Our target was calmodulin (CALM1), the calcium-sensing protein: MADKLSEQQIIEFREAFSVYDKDGDGIIAIKELFKVMWSLGQNPTESEMEKILQDVDPDGEGTIDFPDFLTVMAKRQKDTEQEEELRAAFRAFDMDHNGIIE

Our starting point was a 72-residue minibinder: SARARRIRALEILLAKFQGEKAATQRIYAKVYALWKKDPGSKALQKRLRDLRYDINMLSFDIVYTRLKIPRQ

This is the structural model for those sequences.
Amino acid sequence: MADKLSEQQIIEFREAFSVYDKDGDGIIAIKELFKVMWSLGQNPTESEMEKILQDVDPDGEGTIDFPDFLTVMAKRQKDTEQEEELRAAFRAFDMDHNGIIE
Amino acid sequence: SARARRIRALEILLAKFQGEKAATQRIYAKVYALWKKDPGSKALQKRLRDLRYDINMLSFDIVYTRLKIPRQ
């Protein structure tokens, strides 16, 4: 789940999440999810927001808990790291022979 | 029907949010051009941050409203 997040990142994310967790029960309204993300420097596009909402609130309950929030953040970090690796490989060697131009 | 009225209300709300976002983005572009001429201005920096926040919240409103409308 959050296997790619450091302990320091998890502490930071917990602190940001807690700002909106008024009851301290580990659950926030789904609209607060993106406020937490924005406070952490994230800026998801509408397409990214749609995918996140479909993944974490498929039943329309309107809430998200902290473990699900961590999963969102870990996935976004993994995607960013993969993009940087592909970009670096493309710049260094141009080894992608499938014809895709970035 | 009640379902049809709910869907129509959601479509009107979606269009309202989309219009507000477009209008806010146009204002952002104008303030951004001013900021480029005076990048040390704290007032312009704050204005841009506030506009970006508004755009972000409107983007959420658009997505959340659209997800409530059956197959589009």

The site combined nonpolar target residues, including Phe34, Trp38, Met49 and Leu53, with charged ones such as Lys31, Glu46 and Glu50. The binder met it mainly through its second helix. Every structure and binding outcome here was computed, and none was measured. All mutations were in the binder, each made on the best design so far, the incumbent.

## Design 1: Phe60→Lys

We began with Phe60, on the second helix, which rested against target Lys31, Phe34 and Leu53. Relative to the incumbent, lysine greatly weakened the predicted association. No reliable pose emerged, probably because a positive charge suited neither the nonpolar surface nor the target's nearby lysine.

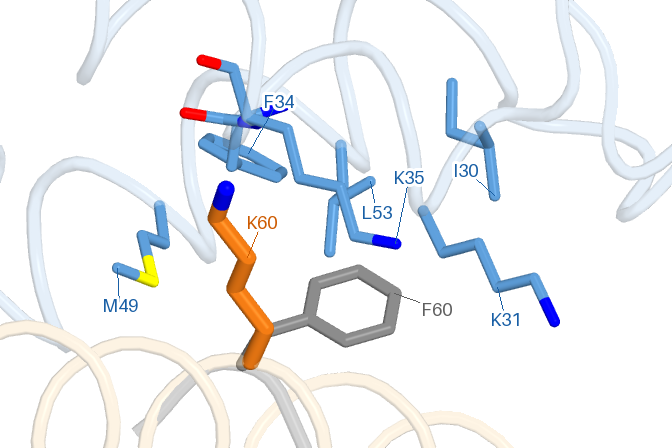
Phe60→Lys laid onto the incumbent's pose near target Lys31, Phe34 and Leu53, with the old side chain gray, the new one orange and target residues blue. These views use one predicted model apiece and draw its polar contacts as dashes; the text counts only contacts that most of the models share.

## Design 2: Ser59→Phe/Ile62→Arg

On the same helix, Ser59 lay against target Met49, while Ile62 grazed target Glu46. The model said this pair severely weakened the interface. The binder could not be placed with confidence. The ring may have been too bulky, although neither mutation was tested alone.

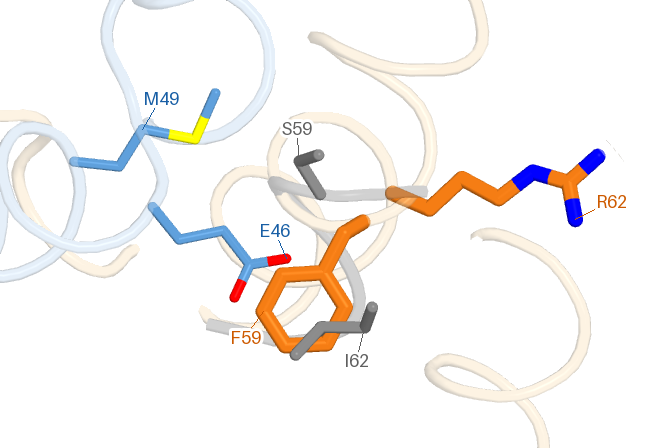
Ser59→Phe/Ile62→Arg laid onto the incumbent's pose beside target Glu46 and Met49.

## Design 3: Pro70→Lys

Pro70, near the end of the second helix, had no steady target contact. Lysine strengthened predicted binding, and this design became the incumbent. Lys70 formed a salt bridge with target Glu50. Binder Arg71 also gained hydrogen bonds to the backbone of target Asp57 and Pro58, and binder Ser59 met target Glu46. The complementary charge probably helped, and removing proline may have let the helix end settle.

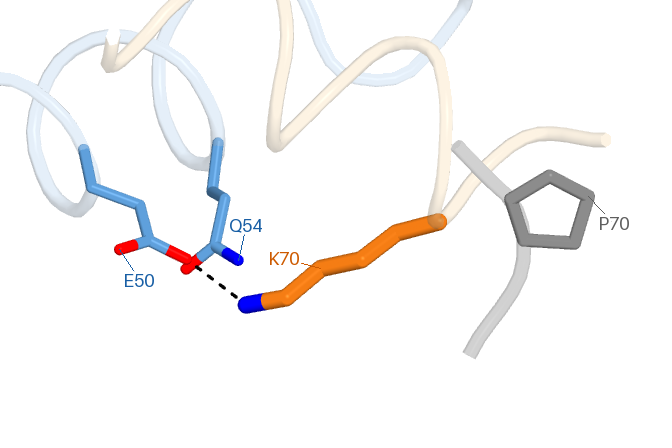
Pro70→Lys with target Glu50 and Gln54.

## Design 4: Phe17→Leu

Phe17 sat on the first helix, without lasting target contact. We modeled leucine there, and it appeared to leave binding essentially unaffected. Leucine did not engage the target either, which likely explained the result. Phe17 stayed.

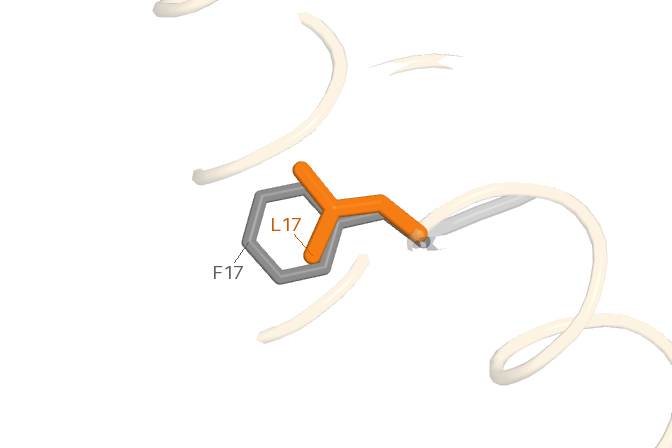
Phe17→Leu, with no target residue near enough to draw.

## Design 5: Arg71→Phe

Arg71 hydrogen-bonded to a target loop, at the backbone of Asp57 and Pro58. Compared with the incumbent, phenylalanine weakened the computed association. The ring only brushed Pro58, and binder Lys70 lost its salt bridge. New contacts elsewhere, with target Trp38 and Asn43, apparently could not make up for losing a hydrogen-bond donor at this end.

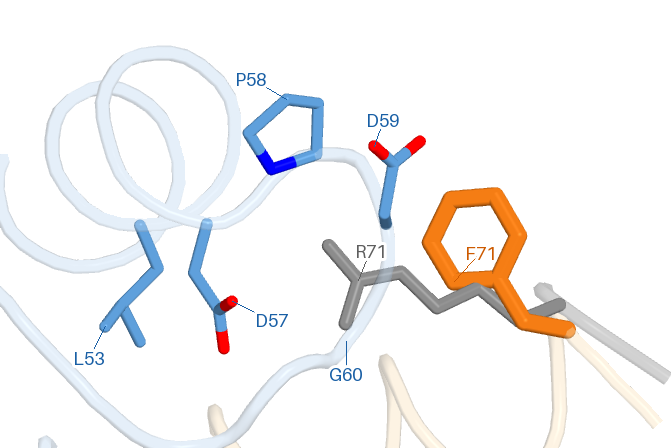
Arg71→Phe beside target Asp57, Pro58 and Gly60.

## Design 6: Val63→Ile

Val63, on the second helix, nestled among target Glu46, Met49 and Glu50. According to the model, isoleucine weakened the interface. It kept the same neighbors, while binder Arg66 lost a salt bridge to Glu46, and binder Ser59 and Tyr64 gained hydrogen bonds. These mixed changes offered no clear explanation, though the space may have been too tight for an extra carbon.

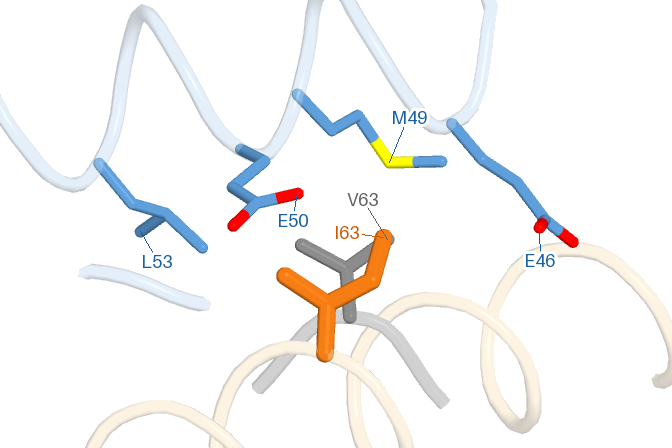
Val63→Ile among target Glu46, Met49, Glu50 and Leu53.

## Design 7: Val63→Asn

The incumbent therefore still had valine against target Met49 and the two glutamates. Asparagine sharply weakened predicted binding, leaving no dependable pose. Since the two side chains are similar in size, the likely problem was burying a polar amide, which must give up its bonds to water.

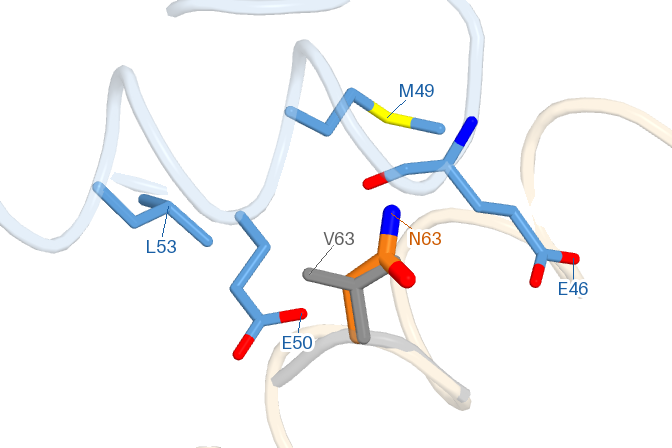
Val63→Asn overlaid on the incumbent's pose near target Glu46, Met49 and Glu50.

## Design 8: Ile62→Leu/Val63→Arg

Ile62 skimmed target Glu46, next to the more closely packed Val63. When modeled, this pair appeared to impair binding severely. No convincing pose remained. Despite the target's nearby glutamates, arginine was plausibly too long and polar for valine's place, though leucine's share was not isolated.

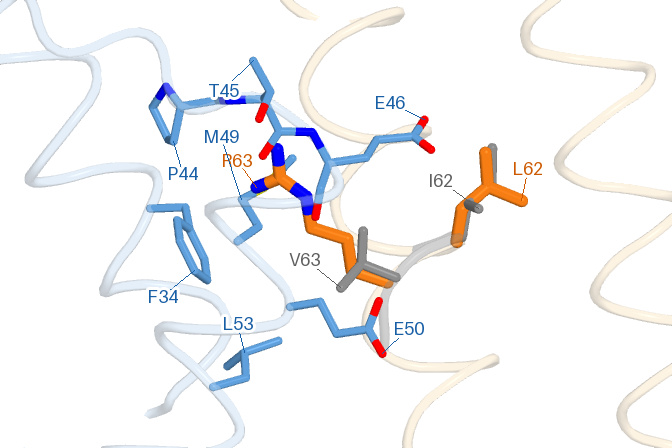
Ile62→Leu/Val63→Arg overlaid on the incumbent's pose near target Phe34, Glu46, Met49 and Glu50.

## Design 9: Ser59→Tyr/Phe60→Met

In the incumbent, Ser59 touched target Glu46, and Phe60 lay against target Ile30, Lys31 and Phe34. Against that design, the pair greatly weakened the predicted association. The model could not settle on a pose. Crowding at position 59, loss of the ring at 60, or both could have been responsible.

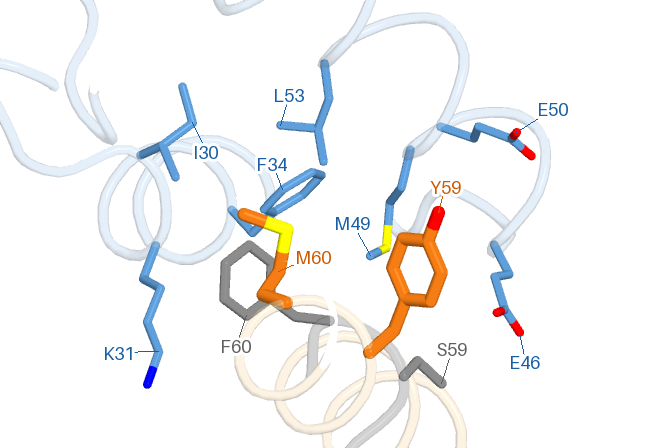
Ser59→Tyr/Phe60→Met with target Ile30, Phe34, Glu46 and Met49.

## Design 10: Asn56→Gly

Asn56, a helical turn before Phe60, leaned on target Trp38. The model said glycine strengthened the interface, giving us a new incumbent. Gly56 only grazed target Phe34, Asn43 and Met49. However, binder Tyr53 gained contact with Phe34 and Trp38, and binder Met57 traded Trp38 for Phe34. Removing a polar amide from this largely nonpolar patch may have let its neighbors pack better.

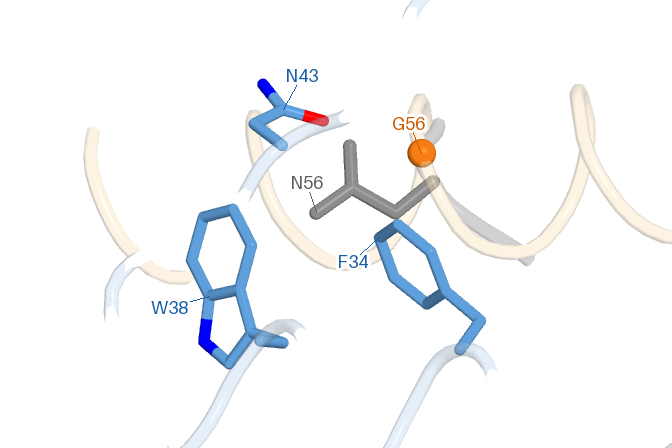
Asn56→Gly with target Phe34, Trp38 and Asn43.

## Design 11: Lys16→Ala/Gly56→Tyr

Lys16, on the first helix, had no steady target partner, and Gly56 made only glancing contacts. Together the mutations strengthened predicted binding, and both were carried forward. Tyr56 fitted against target Phe34, Trp38, Pro44 and Met49 and hydrogen-bonded to the Phe34 backbone, while binder Tyr53 and Met57 let go of Phe34. Ala16 stayed out of contact. A ring filling the nonpolar patch was a plausible explanation, but neither mutation could be credited alone.

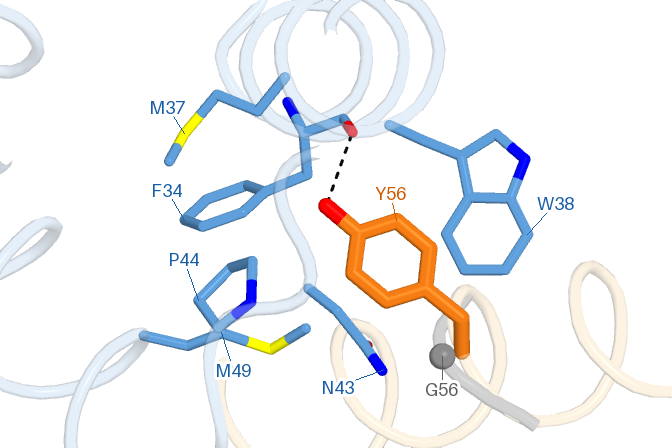
Gly56→Tyr among target Phe34, Trp38, Pro44 and Met49.

## Design 12: Ile62→Val

Ile62 still only brushed target Glu46. Valine, as modeled, appeared to leave binding about the same. It made the same faint contact, suggesting that this position lay at the fringe of the interface. The incumbent stood.

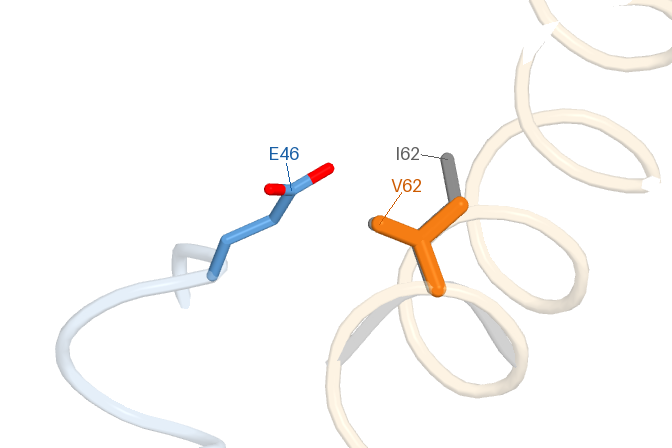
Ile62→Val beside target Glu46.

## Design 13: Lys21→Arg

Lys21 reached from the first helix to form a salt bridge with target Glu46. Relative to the incumbent, arginine did not appreciably alter the predicted association, and it was not kept. The bridge survived, although binder Ser59 lost contact with target Glu46 and Met49. Either positive side chain seemed to serve.

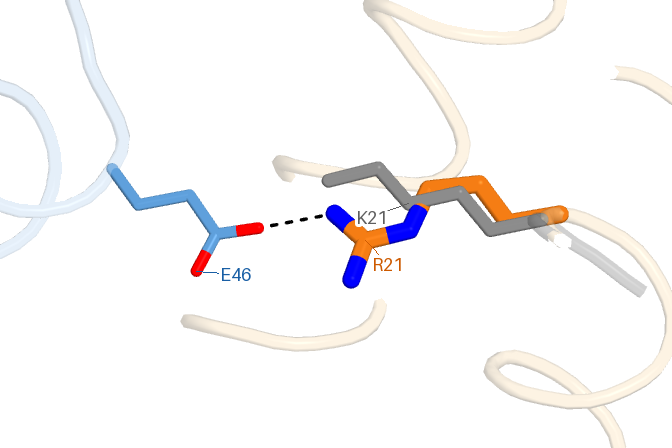
Lys21→Arg beside target Glu46.

## Design 14: Met57→Gln/Phe60→Val

Met57 lay along target Lys31 and Lys35, while Phe60 touched target Ile30, Lys31, Phe34, Met49 and Leu53. In the model, this pair weakened the interface. Gln57 scarcely reached Lys35, and Val60 kept only Phe34 and Met49, although binder Tyr64 picked up Ile30 and Lys31. Reduced nonpolar packing was the likely cost, and either mutation could have contributed.

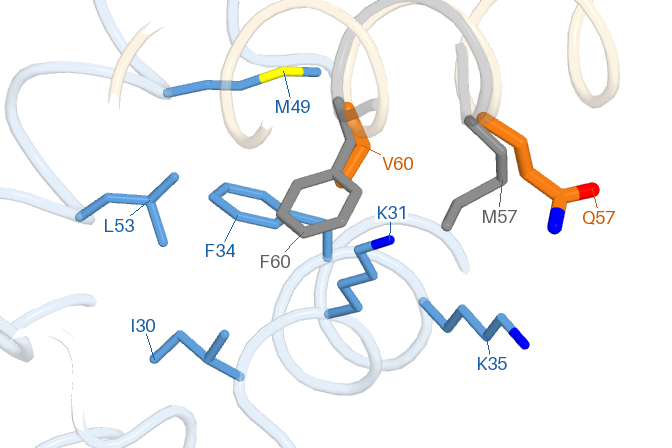
Met57→Gln/Phe60→Val with target Ile30, Lys31, Phe34, Lys35 and Met49.

## Design 15: Arg52→Gln

Arg52, earlier on the second helix, just reached target Trp38. Glutamine left predicted binding roughly unchanged. It sat more fully against Trp38, but that contact apparently added little, and Arg52 remained.

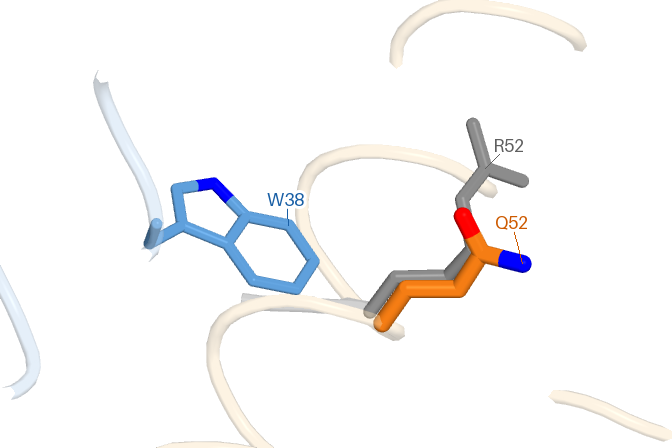
Arg52→Gln beside target Trp38.

## Design 16: Arg66→Lys

Arg66, on the second helix, formed a salt bridge with target Glu46. We modeled lysine in its place, and binding appeared largely unaffected, so the incumbent stayed. Lys66 had no steady target contact. The bridge was perhaps dispensable because binder Lys21 also paired with Glu46.

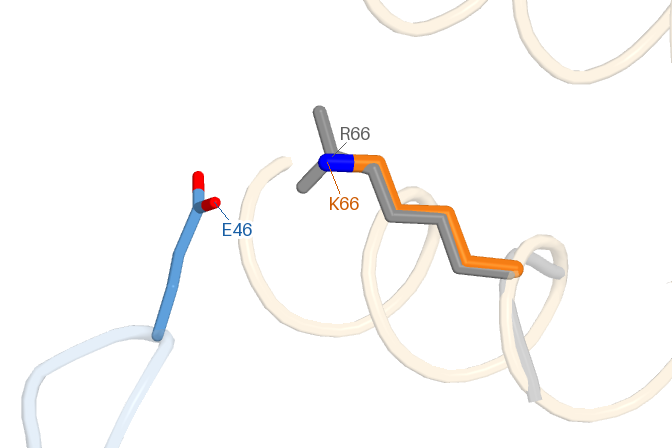
Arg66→Lys beside target Glu46.

## What the predictions favored

The best overall was design 11, which carried Lys16→Ala/Asn56→Tyr/Pro70→Lys and was predicted to bind far better than the start, with a confidently modeled interface: SARARRIRALEILLAAFQGEKAATQRIYAKVYALWKKDPGSKALQKRLRDLRYDIYMLSFDIVYTRLKIKRQ

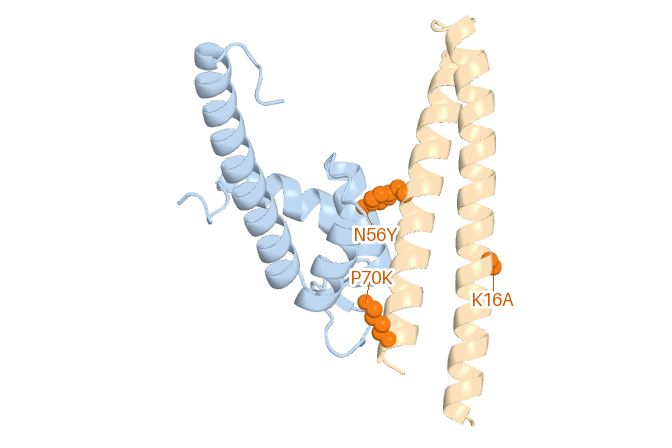
The whole final complex, with the target pale blue, the binder pale orange and side chains that differ from the start as orange spheres.

So what did this target want? The predictions favored a largely nonpolar face on the binder's second helix: phenylalanine at 60 against target Phe34 and Leu53, compact valine at 63 against target Met49, and tyrosine at 56, tested only alongside Ala16, offering both a ring and a hydrogen bond. Binder Tyr53, Met57, Leu67 and the small Ser59 completed that face.

Around it, they favored lysine at 70 opposite target Glu50, and a hydrogen-bond donor, arginine, at 71 for the target loop. Binder Lys21 and Arg66 paired with target Glu46, and binder Asp61 with target Lys31. The single swaps at binder positions 17, 21, 52, 62 and 66 mattered little.

The predictions argued against lysine at 60, larger or polar residues at 63, asparagine at 56 and phenylalanine at 71. Less certainly, because those mutations came in pairs, they also argued against bulky rings at 59 and smaller nonpolar residues at 60.